The target is a bacterial acylphosphatase.

Target sequence (residues cited without a prefix): MLALRFTIQGRVQGVGFRYFVLHHARQLGVKGFVKNLPDGSVLVEAVGNEESVYSLMDLCRQGPPRARITGFLVNDALYTDYEDFIIK

Starting antibody Fv (heavy chain H:, light chain L:, each numbered sequentially): VH: EVQLVESGGGLVQPGGSLRLSCAASGFTISDYTIHWVRQSPGKGLEWVARIDLEVGNTRYADSVKGRFTISADTSKNTAYLQMNSLRAEDTAIYYCSRNTGRGNWILDYWGQGTLVTVSS VL: DIQMTQSPILLSASVGDRVTITCRASQDIWDFLAWYQQRTNGSPRLLIYSASNLQSGVPSRFSGSRSGTDFTLTISSLQPEDEADYYCQQTLRFPLTFGAGTKVEIK

Co-folded model of the target and the binder:
């Protein structure tokens, strides 16, 4: 099990990023959430098996076609027993 | 001034135990991730373990899982590495290091290291 | 695990020379790479983070660059105090992994 938090910076809000993350997280069986932050970044918290969490991380680094990613931070997250992956 | 000072190394027989200490000054360890990295002539630099004190998350290299335990005492601003069931291949200089800004696993400050020798 | 392959193992150069050390990752690590210096009897010191960013207090003669999975540390004009071992490290995935090192010697 792996619990990570990604902070994705750039032109990443209003480009379908949260729905992109939701779609892939559910396909991978990753739990957690995605949300827009006030500073214009997107925050993802991902909990699941290591392969799936790293796969989601790679997809988030790519982003949806309209996104322009200029920064990507990875941190540890609390292990939280999420039931699903949601948009906050 | 950021400093990390390791202690507790020494000579130990195979199967023995040691506890390493990493005393931090110039920063509060509870705000950072602390890593142990070891260095040996045969294997070079090898990451061993880390503890993220803000979230309480730990992680270990496969070669030490079940034998080593990383911990911390925030009141002493000190991290520890408990090493059990030591083997000859654990012989190395052990460094503690601080993660810059807790992200992207970049190690910005290192201690001077403490030598662990596992020999019959 | 992500393997980091460094070359050369040993580099002998004169003061004032331009020195280049390379590191190749076994898979894409984006720009998640750090360079460290270790002088004889010393501990590692961070030089470069995120492939190309110079750490505070590190002389400007050090620089880093990336081309795909190939990373380069350059010392533009070698100084006597630069005699050391140099290591790359990928900072993307656990376990964190290091190159085997490059020893830089002054002729």

All structures and binding outcomes described here come from computation, not from experiment.

## Trial 1: H:W105R

In the starting design, which serves as the first parent, H:W105 of CDR-H3 rests against target residues N75 and D76. Substituting arginine leaves predicted binding about the same, and the parent is kept. The arginine only grazes L4, V74 and D76, and H:N57 loses its contact with D76. A positive charge near D76 may offset the lost packing, although no salt bridge forms.

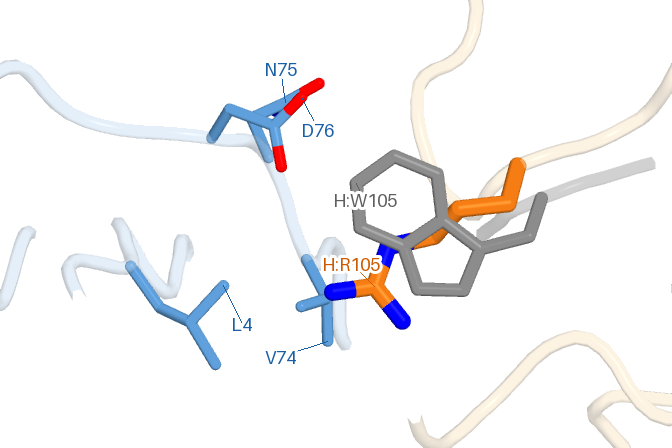
H:W105R with target residues L4, V74, N75 and D76, showing the old side chain in gray, the new one in orange and the target residues in blue. Each close-up shows one of several predicted models, with close polar atoms joined by dashes; the text goes by what most predictions agree on, which may be fewer bonds.

## Trial 2: L:W30F

The CDR-L1 tryptophan L:W30 lies across the helical residues M57, D58 and R61 and reaches F72 on a strand. With phenylalanine in its place, the design is predicted to bind far worse. The smaller ring keeps D58 and R61 but loses M57 and F72, suggesting that the larger indole is needed to reach these hydrophobic side chains.

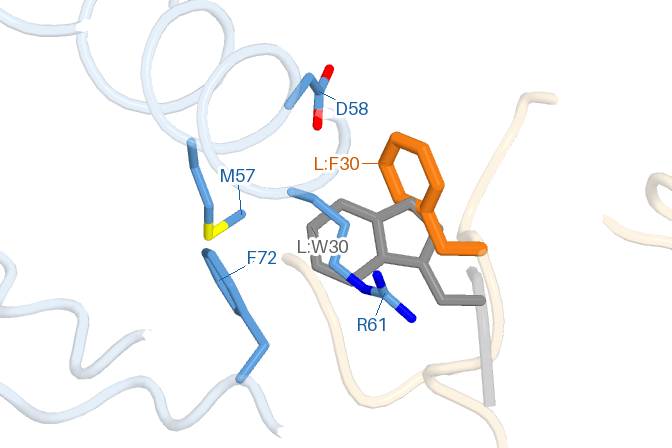
L:W30F with target residues M57, D58, R61 and F72.

## Trial 3: H:R59I

Isoleucine replaces H:R59, a CDR-H2 residue that forms a salt bridge with E50. The variant ranks far lower than the parent. The new side chain merely brushes L2, and H:N57 no longer rests on D76. Loss of the charge pair is the likely cause, since a short hydrocarbon cannot complement a glutamate.

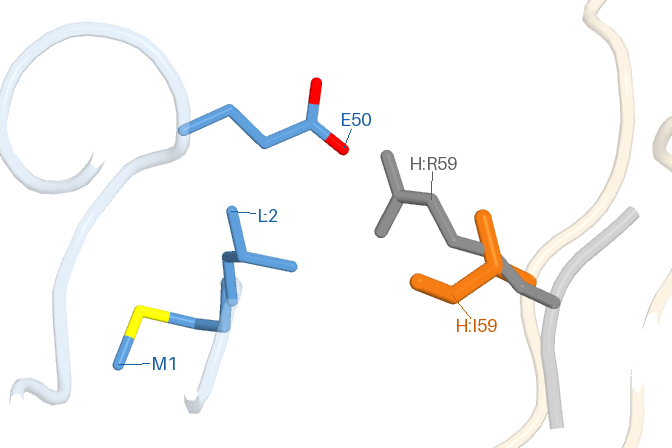
H:R59I with target residues M1, L2 and E50.

## Trial 4: H:D52I

H:D52 in CDR-H2 touches D76, bringing like charges together. Changing it to isoleucine is computed to be strongly unfavorable. Isoleucine still contacts D76 and H:W105 gains L4, but H:V55 loses A77, H:N57 loses D76, and H:N104 gives up a hydrogen bond to the V74 backbone. A branched, nonpolar group beside the carboxylate apparently disturbs its neighbors enough to outweigh any relief from repulsion.

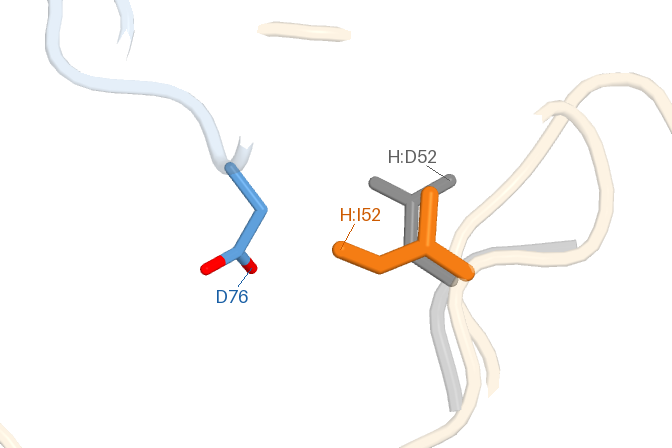
H:D52I beside target residue D76.

## Trial 5: H:R50I

This substitution puts isoleucine in place of H:R50, the CDR-H2 arginine that forms a salt bridge with D76. Predicted binding is much weaker. The variant cannot be placed reliably on the target, so its contacts are unknown. Removing the positive partner of D76 is a plausible cause.

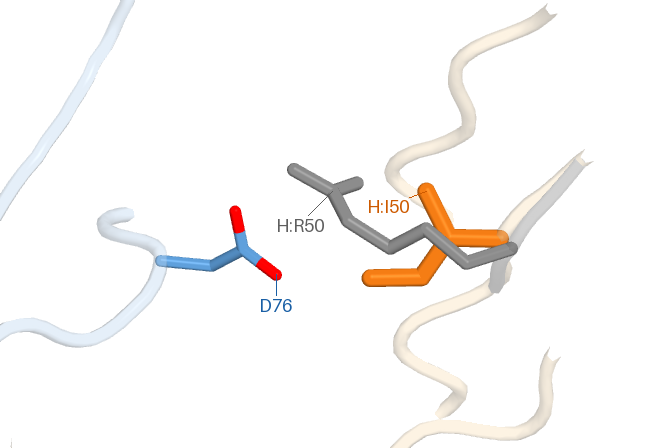
H:R50I superimposed on the parent's pose, with target residue D76.

## Trial 6: H:V55P

H:V55 in CDR-H2 sits against D76, A77 and L78, where a target strand gives way to a loop. Proline here is expected to reduce affinity. It touches the same residues, so the contacts do not explain the result. Its constrained backbone may suit the CDR loop less well.

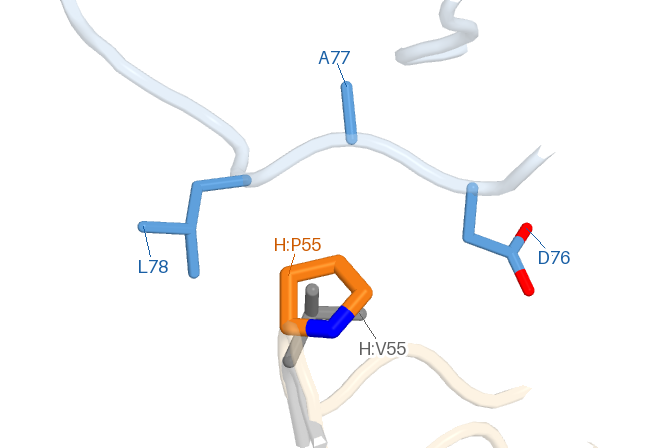
H:V55P with target residues D76, A77 and L78.

## Trial 7: L:F94L

Leucine replaces L:F94 of CDR-L3, whose backbone forms a hydrogen bond to Y54. The design ranks lower than the parent. The backbone bond survives, H:W105 trades contact with D76 for L4, and the H:R102 backbone gains a hydrogen bond to N75. These mixed changes offer no clear explanation, though the aromatic ring may help position nearby heavy-chain residues.

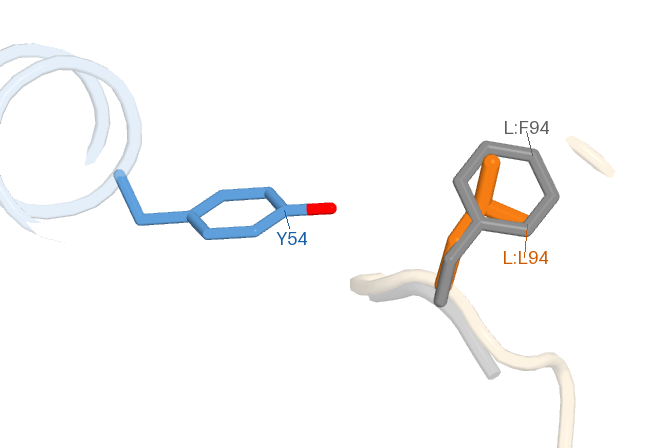
L:F94L beside target residue Y54.

## Trial 8: L:R93V

L:R93 in CDR-L3 leans on Y54 and forms a salt bridge with D58. The valine variant is predicted to bind far worse. No dependable model of the complex emerges, but valine presumably lacks both the reach and the charge to engage this helical surface as arginine does.

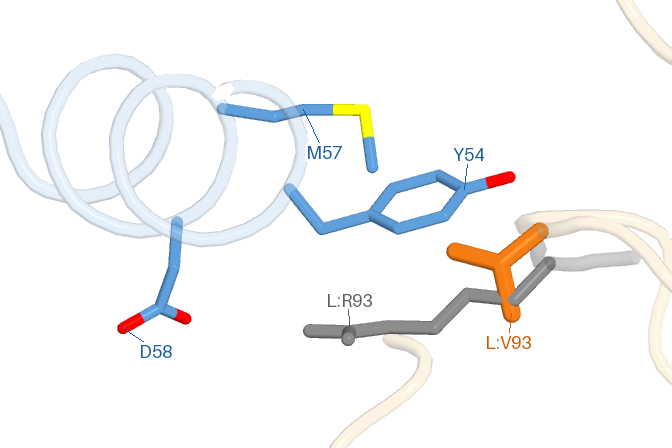
L:R93V with target residues Y54, M57 and D58.

## Trial 9: L:R93N

The same arginine, with its contacts to Y54 and D58, is now changed to asparagine. This is expected to reduce affinity sharply, and the binding geometry is again uncertain. Since neither a nonpolar nor a neutral polar replacement serves, the position probably depends on length, positive charge or both.

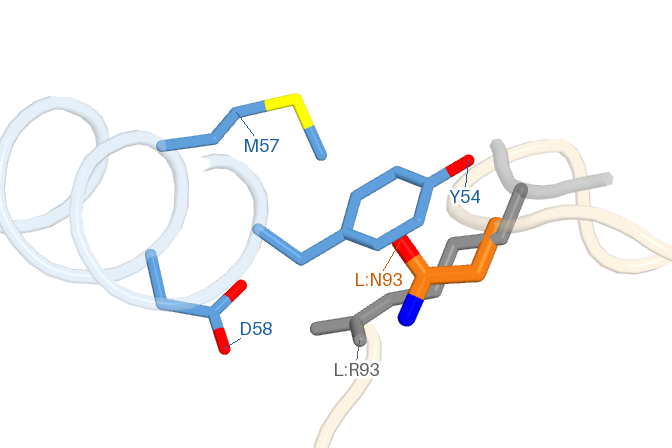
L:R93N with target residues Y54, M57 and D58.

## Trial 10: L:F32P

Proline replaces L:F32, a CDR-L1 residue whose ring meets V74 on the target strand. Predicted binding is weaker. Proline makes no persistent contact with the target, and H:N57 loses its contact with D76. The cost probably reflects lost hydrophobic packing, perhaps with some strain in the loop.

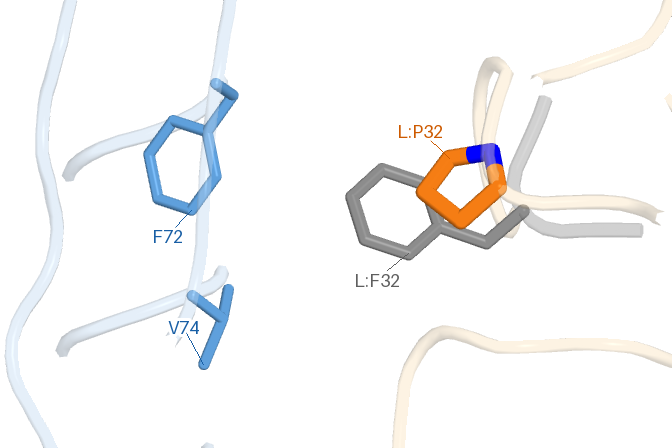
L:F32P with target residues F72 and V74.

## Trial 11: L:F94Y

Tyrosine adds a hydroxyl to L:F94, which engages Y54 through its backbone. The substitution is computed to be favorable, and this variant becomes the parent. L:Y94 keeps the backbone bond and now both touches and hydrogen-bonds to D76. Around it, H:R50 adds packing against D76, while H:W105 gains a hydrogen bond to D76 and contact with L4. H:W105 loses N75, and H:N57 loses D76. The benefit likely comes from giving the target carboxylate another donor while preserving the ring.

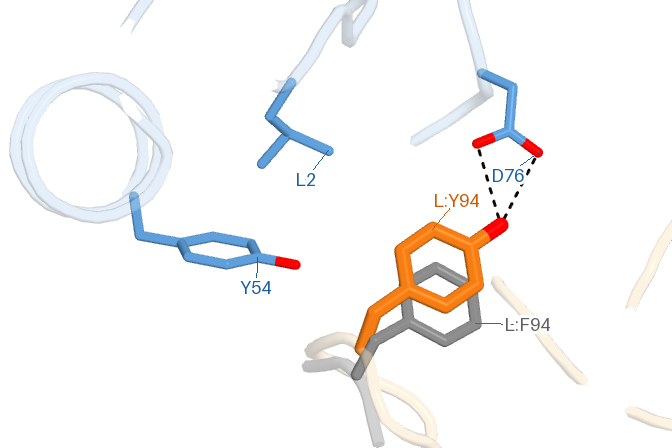
L:F94Y with target residues L2, Y54 and D76.

## Trial 12: H:R50N

In the parent carrying L:F94Y, H:R50 lies against D76 and pairs with its charge. With asparagine here, the design is predicted to bind worse. The shorter side chain scarcely reaches D76, and H:W105 loses its hydrogen bond to that residue. Together with the isoleucine result, this points to a need for the salt bridge.

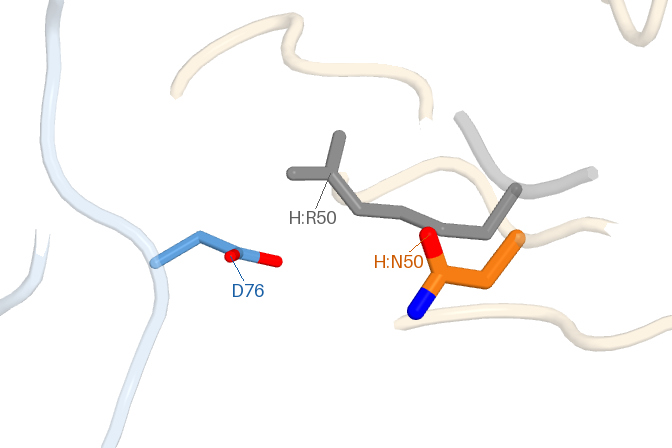
H:R50N beside target residue D76.

## Trial 13: H:D52N

H:D52, whose negative charge still lies close to D76, is changed to asparagine. The substitution is expected to enhance affinity and is carried forward with L:F94Y in the new parent. H:N52 contacts D76 and forms a hydrogen bond with it. H:R50 loses its packing against D76 but keeps the salt bridge, and H:W105 loses its hydrogen bond there. Unlike isoleucine, the amide retains the size and polarity of aspartate, which probably lets it turn repulsion into attraction with little disruption.

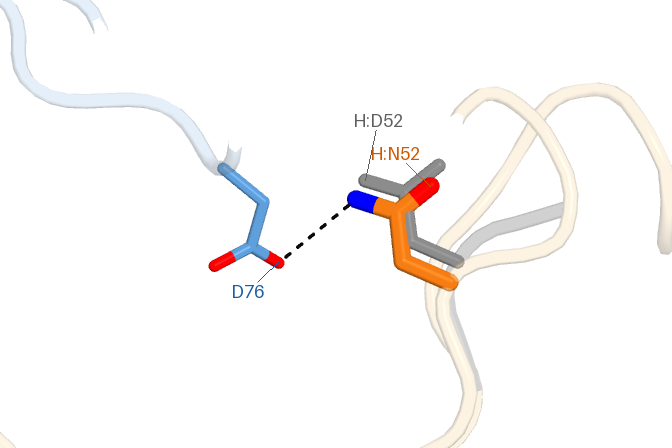
H:D52N beside target residue D76.

## Trial 14: H:N57Y

In the current parent, H:N57 of CDR-H2 hydrogen-bonds to the A77 backbone and touches Y79. The tyrosine variant ranks lower. It contacts and hydrogen-bonds to Y79, but the bond to A77 disappears, as does one from H:R59 to the M1 backbone. The new interaction seems to be poor compensation for the backbone bonds that the compact amide allows.

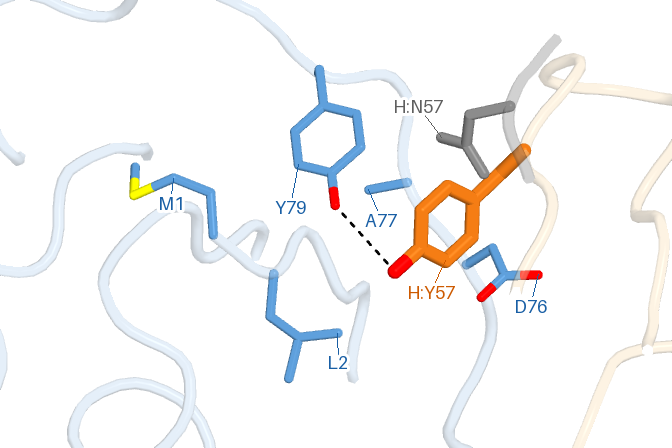
H:N57Y with target residues M1, L2, D76, A77 and Y79.

## Trial 15: L:F32W

Tryptophan enlarges the ring at L:F32, which in this parent covers both F72 and V74. The change is computed to be unfavorable. Both contacts remain, leaving the cause unclear. Taken with the proline result, it suggests that phenylalanine already fits this hydrophobic patch well.

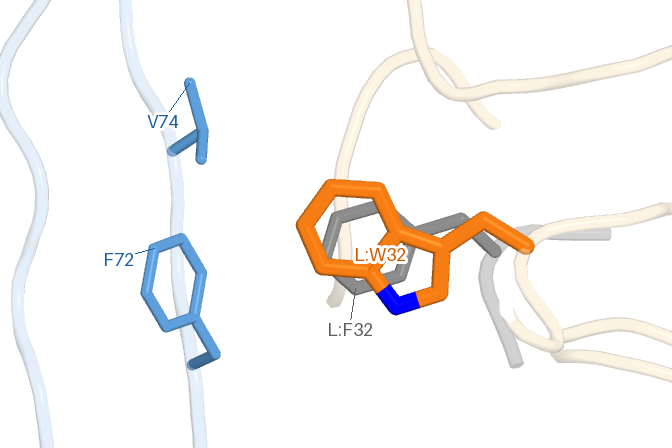
L:F32W with target residues F72 and V74.

## Trial 16: L:L92F

L:L92 in CDR-L3, which rests on M57, is replaced by phenylalanine. The variant ranks about level with the parent, which is retained. The ring still meets M57. L:W30 loses F72 but gains contact with Q62 and a hydrogen bond to D58, while L:R93 switches its salt bridge from D58 to E51. These gains and losses may roughly cancel.

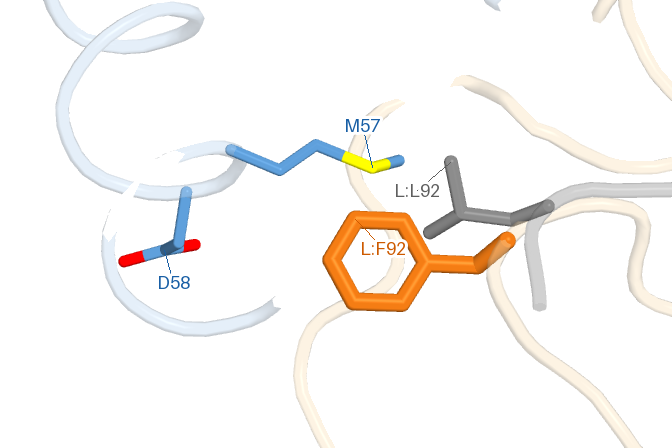
L:L92F with target residues M57 and D58.

## Final design and target preferences

The best design overall is L:F94Y/H:D52N. Its predicted binding is much stronger than that of the starting Fv, and its interface is modelled with confidence.

Final sequence: VH: EVQLVESGGGLVQPGGSLRLSCAASGFTISDYTIHWVRQSPGKGLEWVARINLEVGNTRYADSVKGRFTISADTSKNTAYLQMNSLRAEDTAIYYCSRNTGRGNWILDYWGQGTLVTVSS VL: DIQMTQSPILLSASVGDRVTITCRASQDIWDFLAWYQQRTNGSPRLLIYSASNLQSGVPSRFSGSRSGTDFTLTISSLQPEDEADYYCQQTLRYPLTFGAGTKVEIK

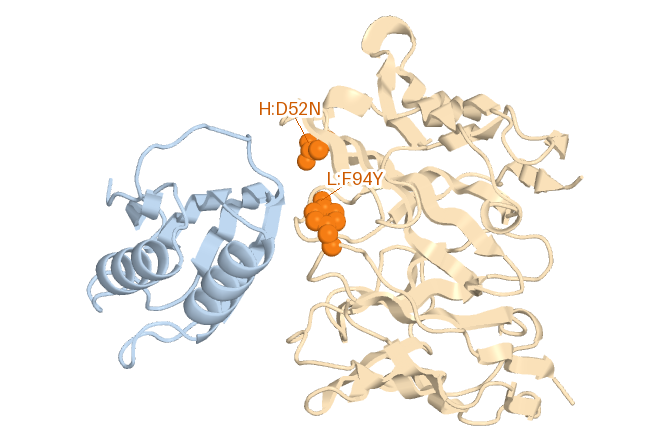
The final complex, with the target in pale blue, the binder in pale orange and the side chains of L:F94Y/H:D52N as orange spheres.

The predictions favor a binder that surrounds target D76 with positive charge and hydrogen-bond donors: arginine at H:50, asparagine at H:52 and tyrosine at L:94. They also favor arginines at H:59 and L:93, paired with E50 and D58. The hydrophobic surface is best served, among the residues tried, by tryptophan at L:30 against F72 and the neighboring R61, and by phenylalanine at L:32 over F72 and V74. Near A77, valine is preferred at H:55 and asparagine at H:57. H:N104 bonds to the V74 backbone, but its importance is untested. H:105 tolerates arginine and L:92 tolerates phenylalanine, without predicted gain.

The predictions argue against replacing the salt-bridging arginines with short neutral residues, placing an acidic or branched nonpolar side chain at H:52, and introducing proline at H:55 or L:32. They also disfavor a smaller ring at L:30 and added bulk at L:32 or H:57.